Researcher: The target is the replicative helicase loader/inhibitor from Bacillota, possibly one domain of it: MKREDVIKLMSVLRGAYPQFYRDVGRQEALDTISLWTDMFAEDDAAIVAAAVKALIATDSKGYPPHIGAVKAKIRQLTERPKMAPQEAWGLVWRAVQRSAYNSREEFKRLPPMLRRLVGTPEQLKAWARMDANTVQSVIGSNFQRSYQERAKQEAEFQALPGDIKQMIGGLAERLALEEST

The starting design is a 73-residue minibinder: DVLKVNGRNVMSKEQFAEFVKNLSDEEKKEVSEAYQELLETGSKEAYEEFLLGLFLFQKGNSDFLFKFFFLNS

Backbone model:
């Protein structure tokens, strides 16, 4: 989104929330415009505008949307639905049913996020040896809730600007190396 | 009543006159200088200054601004 489009968008927001923007001066406006330009640099202006309009139209609180709310609305409008928690558990449950003897192979076949949530091939084997009703009711419910939270965190990370994602990734690598030494 | 300058939507002279009529003399001078420079040059910098003036001093309708900026392409 170009700087000029951010300024247009800020005018729409001021028109919708006049009391919030009542005392915004030139320097505050320039700082906000610069921040939003940076944060939405890779987003299409029409899509960002549609997201803002949708948030204004559904607002019951009387506060303008913050950057995070706009990013979340863009994902809602533009992304295909991610794998539902029930579908994610279905893949894991199918792997569990085969893991008495094939837990390593079944673990490797899981999508990466599901492998991280399961943790180890030995976990699949342990679940394969448990009561099926207990696994599906207790383990399945906990897994689905963990999946929803992890999928949300990953989506929030992917919405960050590319330079910020590189900075965070580099820092995480340095910290991991320091721990191993 | 949409005036275009270098493919950018700009207020007509009539719309601009209505916008500035209730502004202070200082506010009117600032916005009018930006508007005149935009009409004369069509530069990106003049357009951004005009848009900033609209933001700072507008008492506008959110629906009108949305349609004016994002639906008239």
């Amino acid at each position: 989104m170009k700087r000029e489009d951010v300024i247009k968008l800020m005018s729409v927001l001021r028109g919708a929330y006049p009391q919030f923007y009542r005392d915004v001066g030139r320097q505050e406006a320039l700082d906000t415009i610069s921040l939003w330009t940076d944060m939405f640099a890779e987003d299409d202006a029409a899509i960002v505008a549609a997201a803002v309009k949708a948030l204004i139209a559904t607002d019951s609180k009387g506060y303008p949307p913050h950057i995070g709310a706009v990013k979340a609305k863009i994902r809602q409008l533009t992304e295909r639905p991610k794998m539902a928690p029930q579908e994610a558990w279905g893949l894991v449950w199918r792997a569990v049913q085969r893991s008495a003897y094939n837990s390593r192979e079944e673990f490797k076949r899981l999508p990466p996020m599901l492998r991280r949530l399961v943790g180890t091939p030995e976990q699949l084997k342990a679940w394969a040896r448990m009561d099926a009703n207990t696994v599906q009711s207790v383990i399945g419910s906990n897994f689905q809730r963990s999946y929803q939270e992890r999928a949300k965190q990953e989506a929030e990370f992917q919405a960050l600007p590319g330079d910020i994602k590189q900075m965070i990734g580099g820092l995480a690598e340095r910290l991991a190396l320091e721990e191993s030494t | 009543d949409v005036l275009k300058v270098n493919g950018r939507n700009v207020m007509s002279k009539e719309q601009f006159a209505e916008f500035v009529k209730n502004l202070s003399d200082e506010e009117k001078k600032e916005v009018s200088e930006a508007y005149q420079e935009l009409l004369e040059t069509g530069s990106k910098e003049a357009y951004e200054e005009f848009l900033l003036g609209l933001f700072l001093f507008q008492k506008g309708n959110s629906d009108f601004l949305f349609k004016f900026f994002f639906l008239n392409s």

Where do they meet?

Modeller: Mainly where binder helices 3 and 4 lie against a largely helical site. The target offers nonpolar side chains such as I7, M10 and V12 among charged ones such as E4, K8, R14 and R26. All structures and shifts in binding here are computed, not measured.

Researcher: Does Q58N weaken or strengthen the association?

Modeller: It is predicted to do neither. The shorter loop residue keeps its hydrogen bond to the backbone of target S11, and trades packing against R14 for a backbone hydrogen bond. The starting design remains the template, the best so far and the basis for the next mutant.

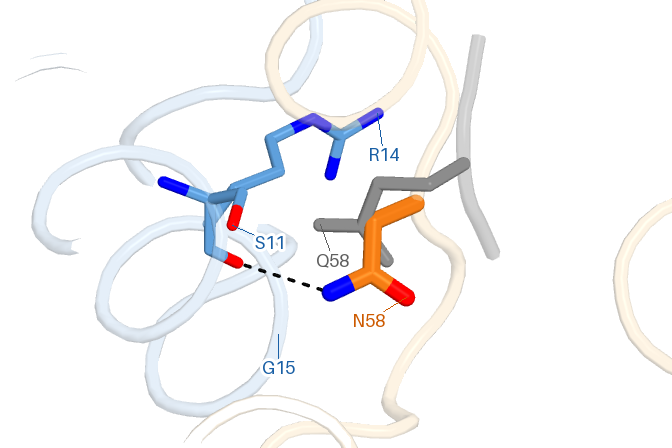
Q58N, with the old side chain gray, the new one orange, and target S11, R14 and G15 blue. Throughout, dashed lines are the polar contacts of just the one model drawn; the text counts only contacts that most of the models share.

Researcher: Is G60Y positive, negative or null for affinity?

Modeller: Positive in the prediction, so this mutant becomes the template. Like glycine, tyrosine in this loop only grazes target G15. Binder L56 and L65 pick up target G25 and V12 respectively, while binder S62 loses a hydrogen bond to the V12 backbone. Any benefit may be indirect, perhaps from a less flexible loop.

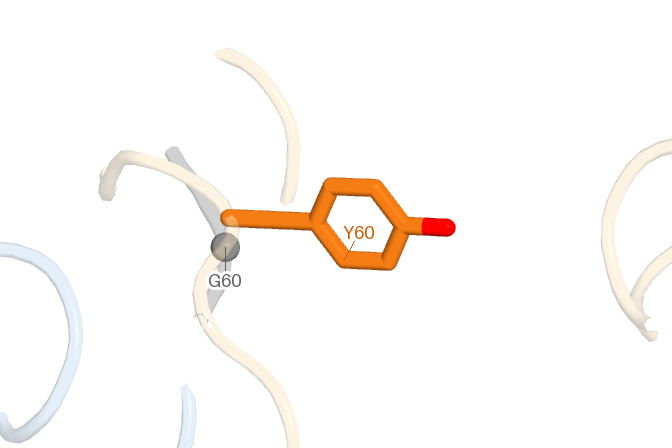
G60Y, with no target residue near enough to draw.

Researcher: What happens to binding with L52R?

Modeller: It is expected to fall sharply. The helix 3 leucine rests against target R26 and L30, and the mutant has no reliable placement. Arginine plausibly spoils that packing and brings positive charge beside R26.

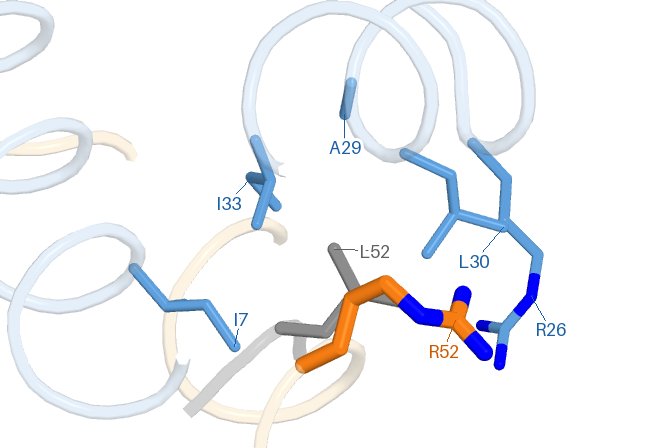
L52R laid onto the template's pose, with target I7, R26, A29, L30 and I33.

Researcher: Is E48W with F70L an improvement?

Modeller: No, a large predicted regression. Tryptophan in helix 3 still touches target R3 and I7 and adds I33, but forfeits the R3 salt bridge. In helix 4, F70 covers target K8, L9 and A49, whereas leucine merely brushes V12. The binder shifts, and its R8 loses target E4. Either change could be responsible.

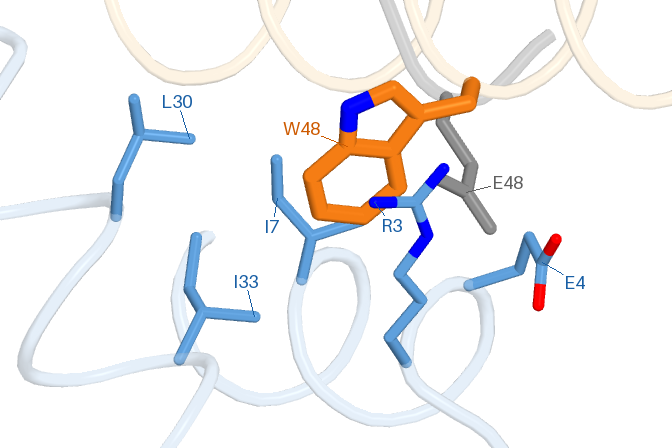
E48W with target R3, E4, I7, L30 and I33.

Researcher: Would you expect F69Y to destabilise the complex?

Modeller: No, modelled stability stays about the same. Either ring in helix 4 lies against target K8, and the hydroxyl seems to add nothing. The template keeps phenylalanine.

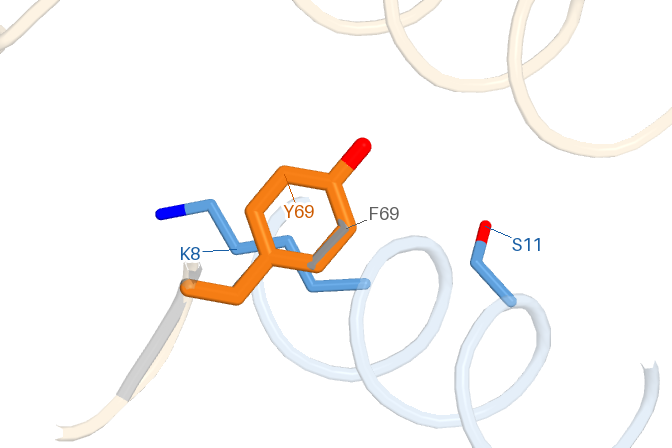
F69Y with target K8 and S11.

Researcher: Do R8Y and L51A together weaken or strengthen the association?

Modeller: They weaken it greatly, by prediction. Binder R8, on strand 2, forms a salt bridge with target E4, while L51 in helix 3 sits against target E4, I7 and K8. The mutant gives up both the charge and most of the leucine's bulk, and cannot be placed with confidence. The two effects are not separable here.

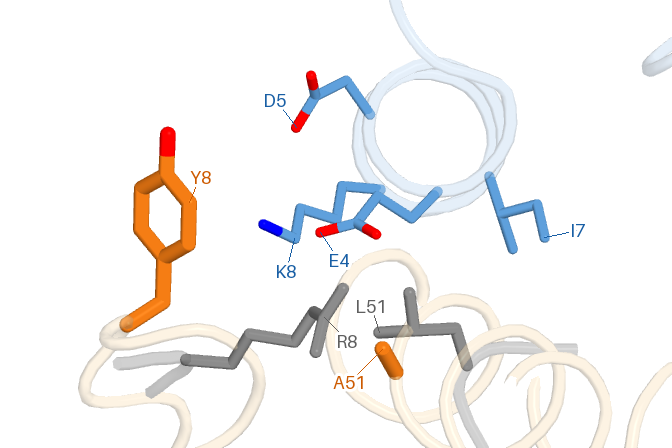
L51A and R8Y laid onto the template's pose, with target E4, D5, I7 and K8.

Researcher: How do you rate L51I for affinity?

Modeller: Negative, as computed. Isoleucine reaches the same target residues, but binder R8 and L56 lose packing against target E4 and G25, and binder E48 comes near the like-charged E4. Branching closer to the backbone may disturb the fit.

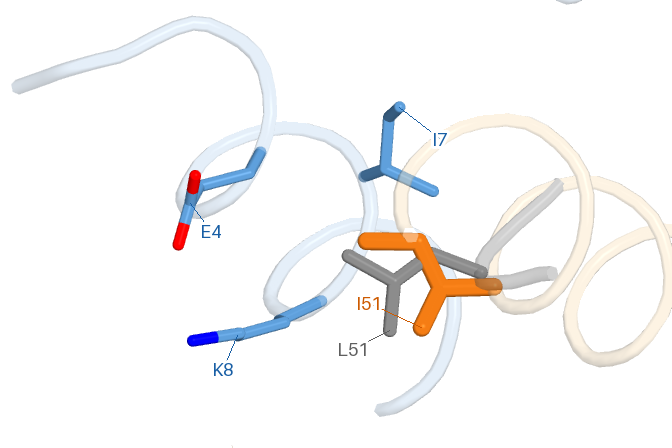
L51I with target E4, I7 and K8.

Researcher: What happens to binding with R8Y and T41S?

Modeller: Predicted binding drops steeply, leaving no trustworthy pose. Tyrosine cannot make the salt bridge to target E4, whereas T41 in helix 2 has no steady target contact to lose. That casts suspicion on R8Y, but T41S could affect the binder's own fold.

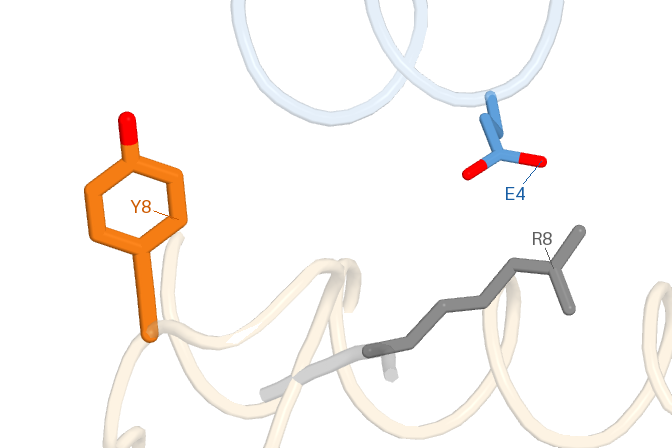
R8Y laid onto the template's pose, with target E4.

Researcher: Does R8N with L65M improve binding?

Modeller: No, it is modelled as neither better nor worse, and the template stands. Methionine in helix 4 keeps leucine's contacts with target S11 and V12. Asparagine hardly reaches target E4, so the salt bridge looks dispensable, unless methionine compensates.

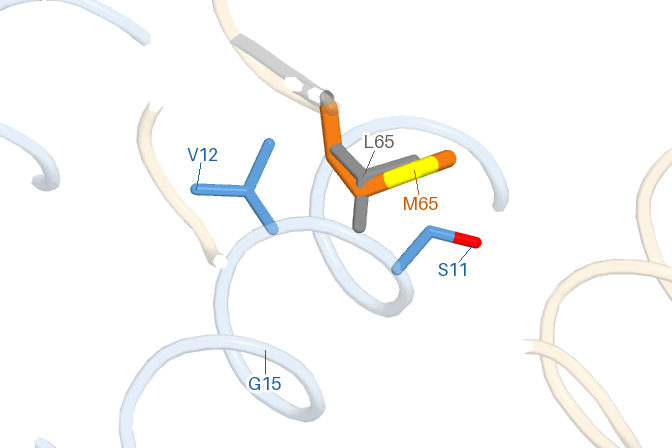
L65M with target S11, V12 and G15.

Researcher: Would R8F destabilise the complex?

Modeller: No, predicted stability is about level, and the change is not kept. Phenylalanine only skims target E4, so here the salt bridge goes at no evident cost. Neither lost charge nor an aromatic ring alone therefore explains the mutants containing R8Y.

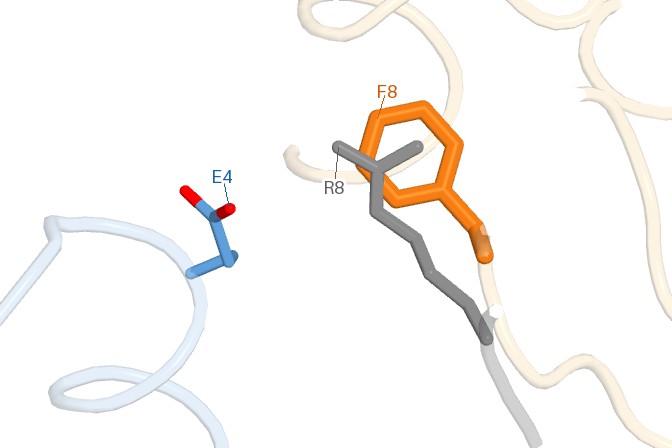
R8F with target E4.

Researcher: Does L54E weaken or strengthen the association?

Modeller: It is predicted to weaken it severely. This helix 3 leucine scarcely meets target S11, so its contacts don't explain why the mutant lacks a dependable pose. Leucine may support the binder's own core, where a charge would be costly.

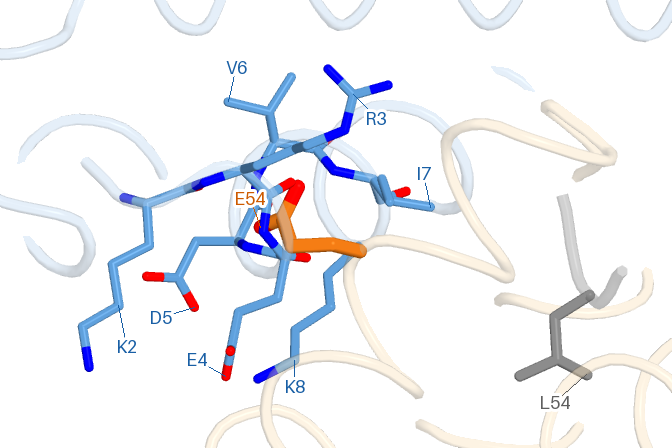
L54E laid onto the template's pose, with target residues K2 through K8.

Researcher: Is L51F positive, negative or null?

Modeller: Strongly negative for computed affinity, with no clear bound arrangement. The space against target I7 and the carbon stems of E4 and K8 seems shaped for leucine: a ring may be too bulky, and even the equally sized isoleucine fares worse.

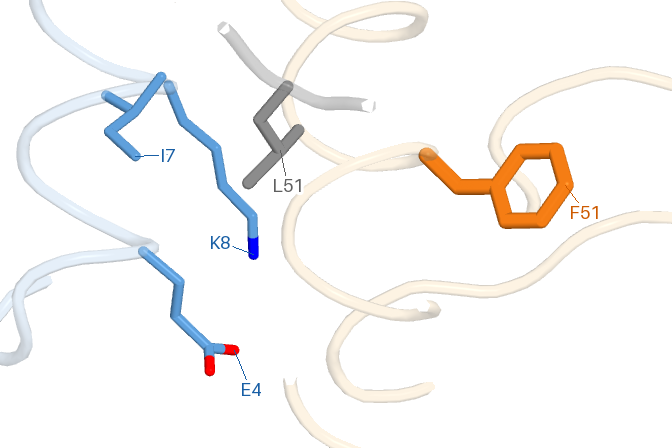
L51F laid onto the template's pose, with target E4, I7 and K8.

Researcher: What happens to binding with E49D and F55I?

Modeller: It is expected to go far down. Both sit in helix 3, where E49 pairs with target R26, and F55 nestles among target M10, R14, Y21, V24 and A29. Aspartate may be too short, and isoleucine may fill the ring's space poorly. The mutant's placement is uncertain, and neither change can be singled out.

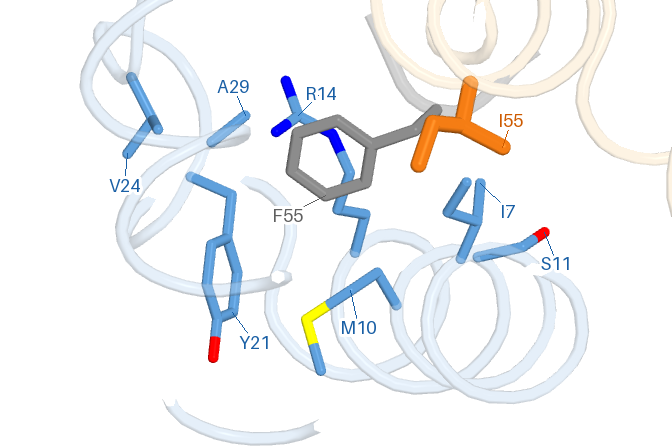
F55I with target I7, M10, S11, R14, Y21, V24 and A29.

Researcher: Is R8N with L56K an improvement?

Modeller: No, a predicted regression. Lysine in helix 3 retains the backbone hydrogen bond to target R14 but loses leucine's packing against G25 and R26. Binder E30 loses its salt bridge to R26, and binder N8 has no steady contact. Since R8N is tolerated alongside L65M, a positive charge near R26 is the likelier cause.

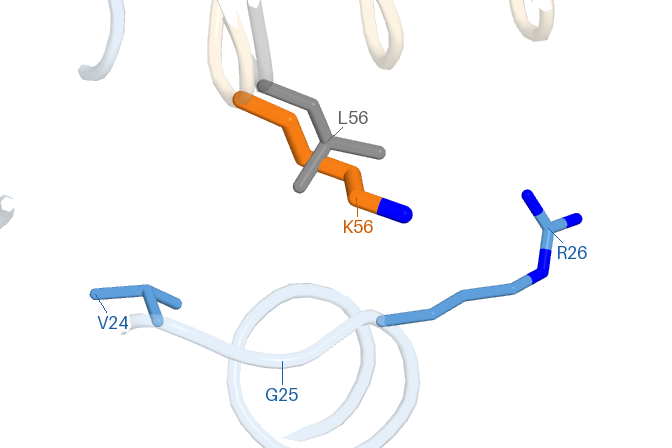
L56K with target V24, G25 and R26.

Researcher: Would you expect E49L with D63E to destabilise the complex?

Modeller: Yes, greatly, according to the prediction, and no convincing pose emerges. Leucine cannot replace E49's salt bridge to target R26. In helix 4, D63 pairs with target K53, and glutamate keeps the charge but alters the reach. Both mutants that change E49 fare badly, though neither isolates it.

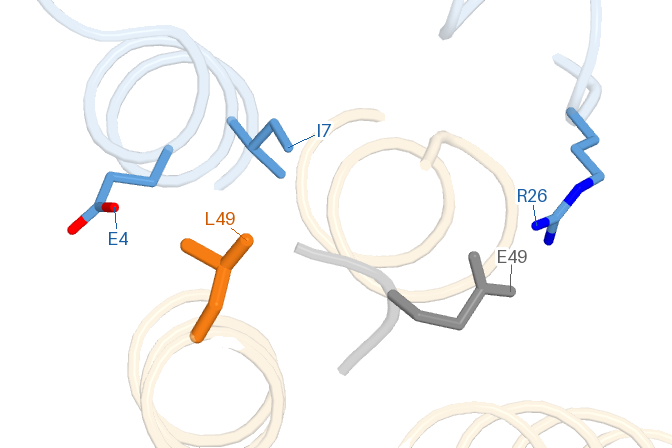
E49L laid onto the template's pose, with target E4, I7 and R26.

Researcher: Do L23F and S62A weaken or strengthen the association?

Modeller: They strengthen it, as modelled, and both enter the template. Loop position 23 has no steady target contact before or after. Alanine in helix 4 keeps target V12 and A16 but leaves G15, while binder F55 and F70 gain target S11 and V12 respectively. Alanine suits a helix and a nonpolar patch, but F23 could contribute through the fold.

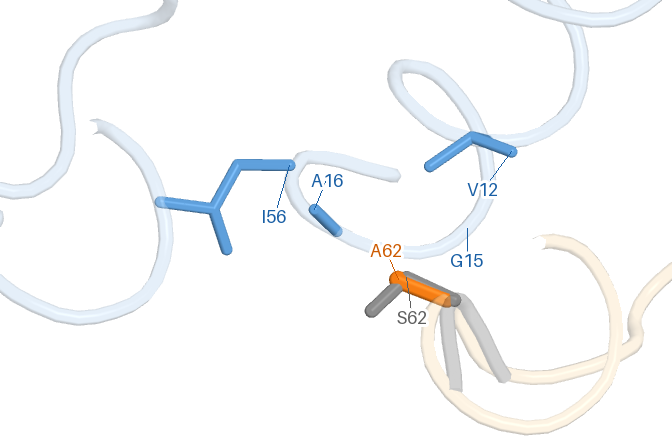
S62A with target V12, G15, A16 and I56.

Researcher: How do you rate G53K with Y60G?

Modeller: Null for predicted affinity, so neither is kept. Lysine in helix 3 puts a like charge near target R26, where glycine has no steady contact. Position 60 still just grazes target G15, and binder L65 and F70 lose target V12. The contacts don't explain why undoing G60Y costs nothing apparent here.

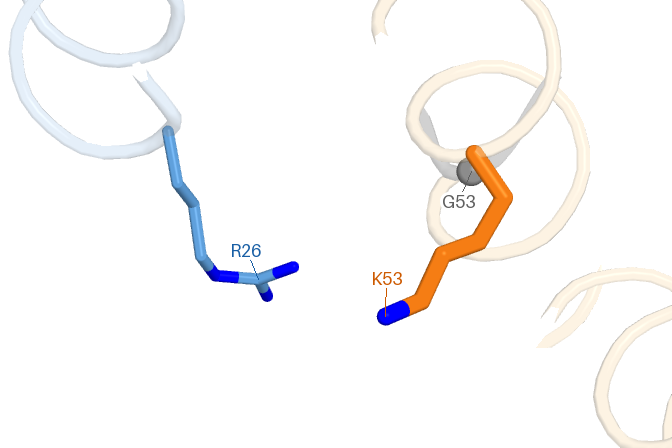
G53K with target R26.

Researcher: Which design is best overall?

Modeller: The one carrying G60Y, L23F and S62A. It has a confidently modelled interface and is predicted to bind far better than the start: DVLKVNGRNVMSKEQFAEFVKNFSDEEKKEVSEAYQELLETGSKEAYEEFLLGLFLFQKYNADFLFKFFFLNS

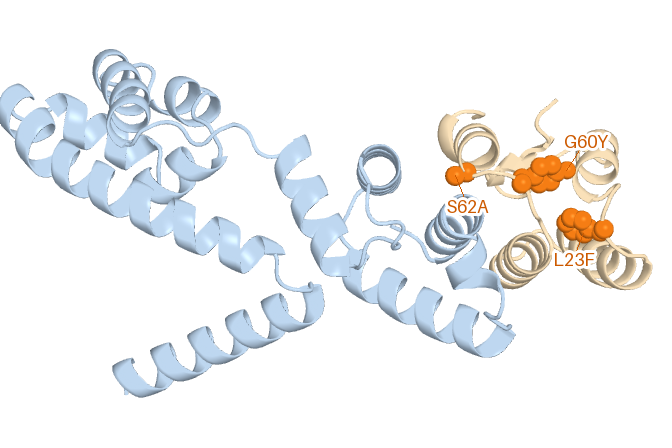
The final complex, with the target pale blue, the binder pale orange, and side chains that differ from the start as orange spheres.

Researcher: What does this target want from a binder?

Modeller: The predictions favor a closely fitted nonpolar face. In helix 3, that means leucine at 51 against target I7, leucines at 52 and 56 along target R26, and phenylalanine at 55 beside target M10 and R14. In helix 4, small A62, leucine or perhaps methionine at 65, and the rings of F66 and F70 surround target V12. Binder Y47 and either phenylalanine or tyrosine at 69 meet target K8, while glutamates at 48 and 49 pair with target R3 and R26. Support for 48, 49, 55, 56, 62, 65 and 70 comes from paired changes, and for 47 and 66 from contacts alone.

They disfavor reshaping L51, putting an acid at 54, and replacing the leucines beside target R26 with positive side chains. Binder R8's salt bridge appears optional, though tyrosine there remains suspect. Positions with little target contact, such as 60, also deserve attention, since they can shift predicted binding too.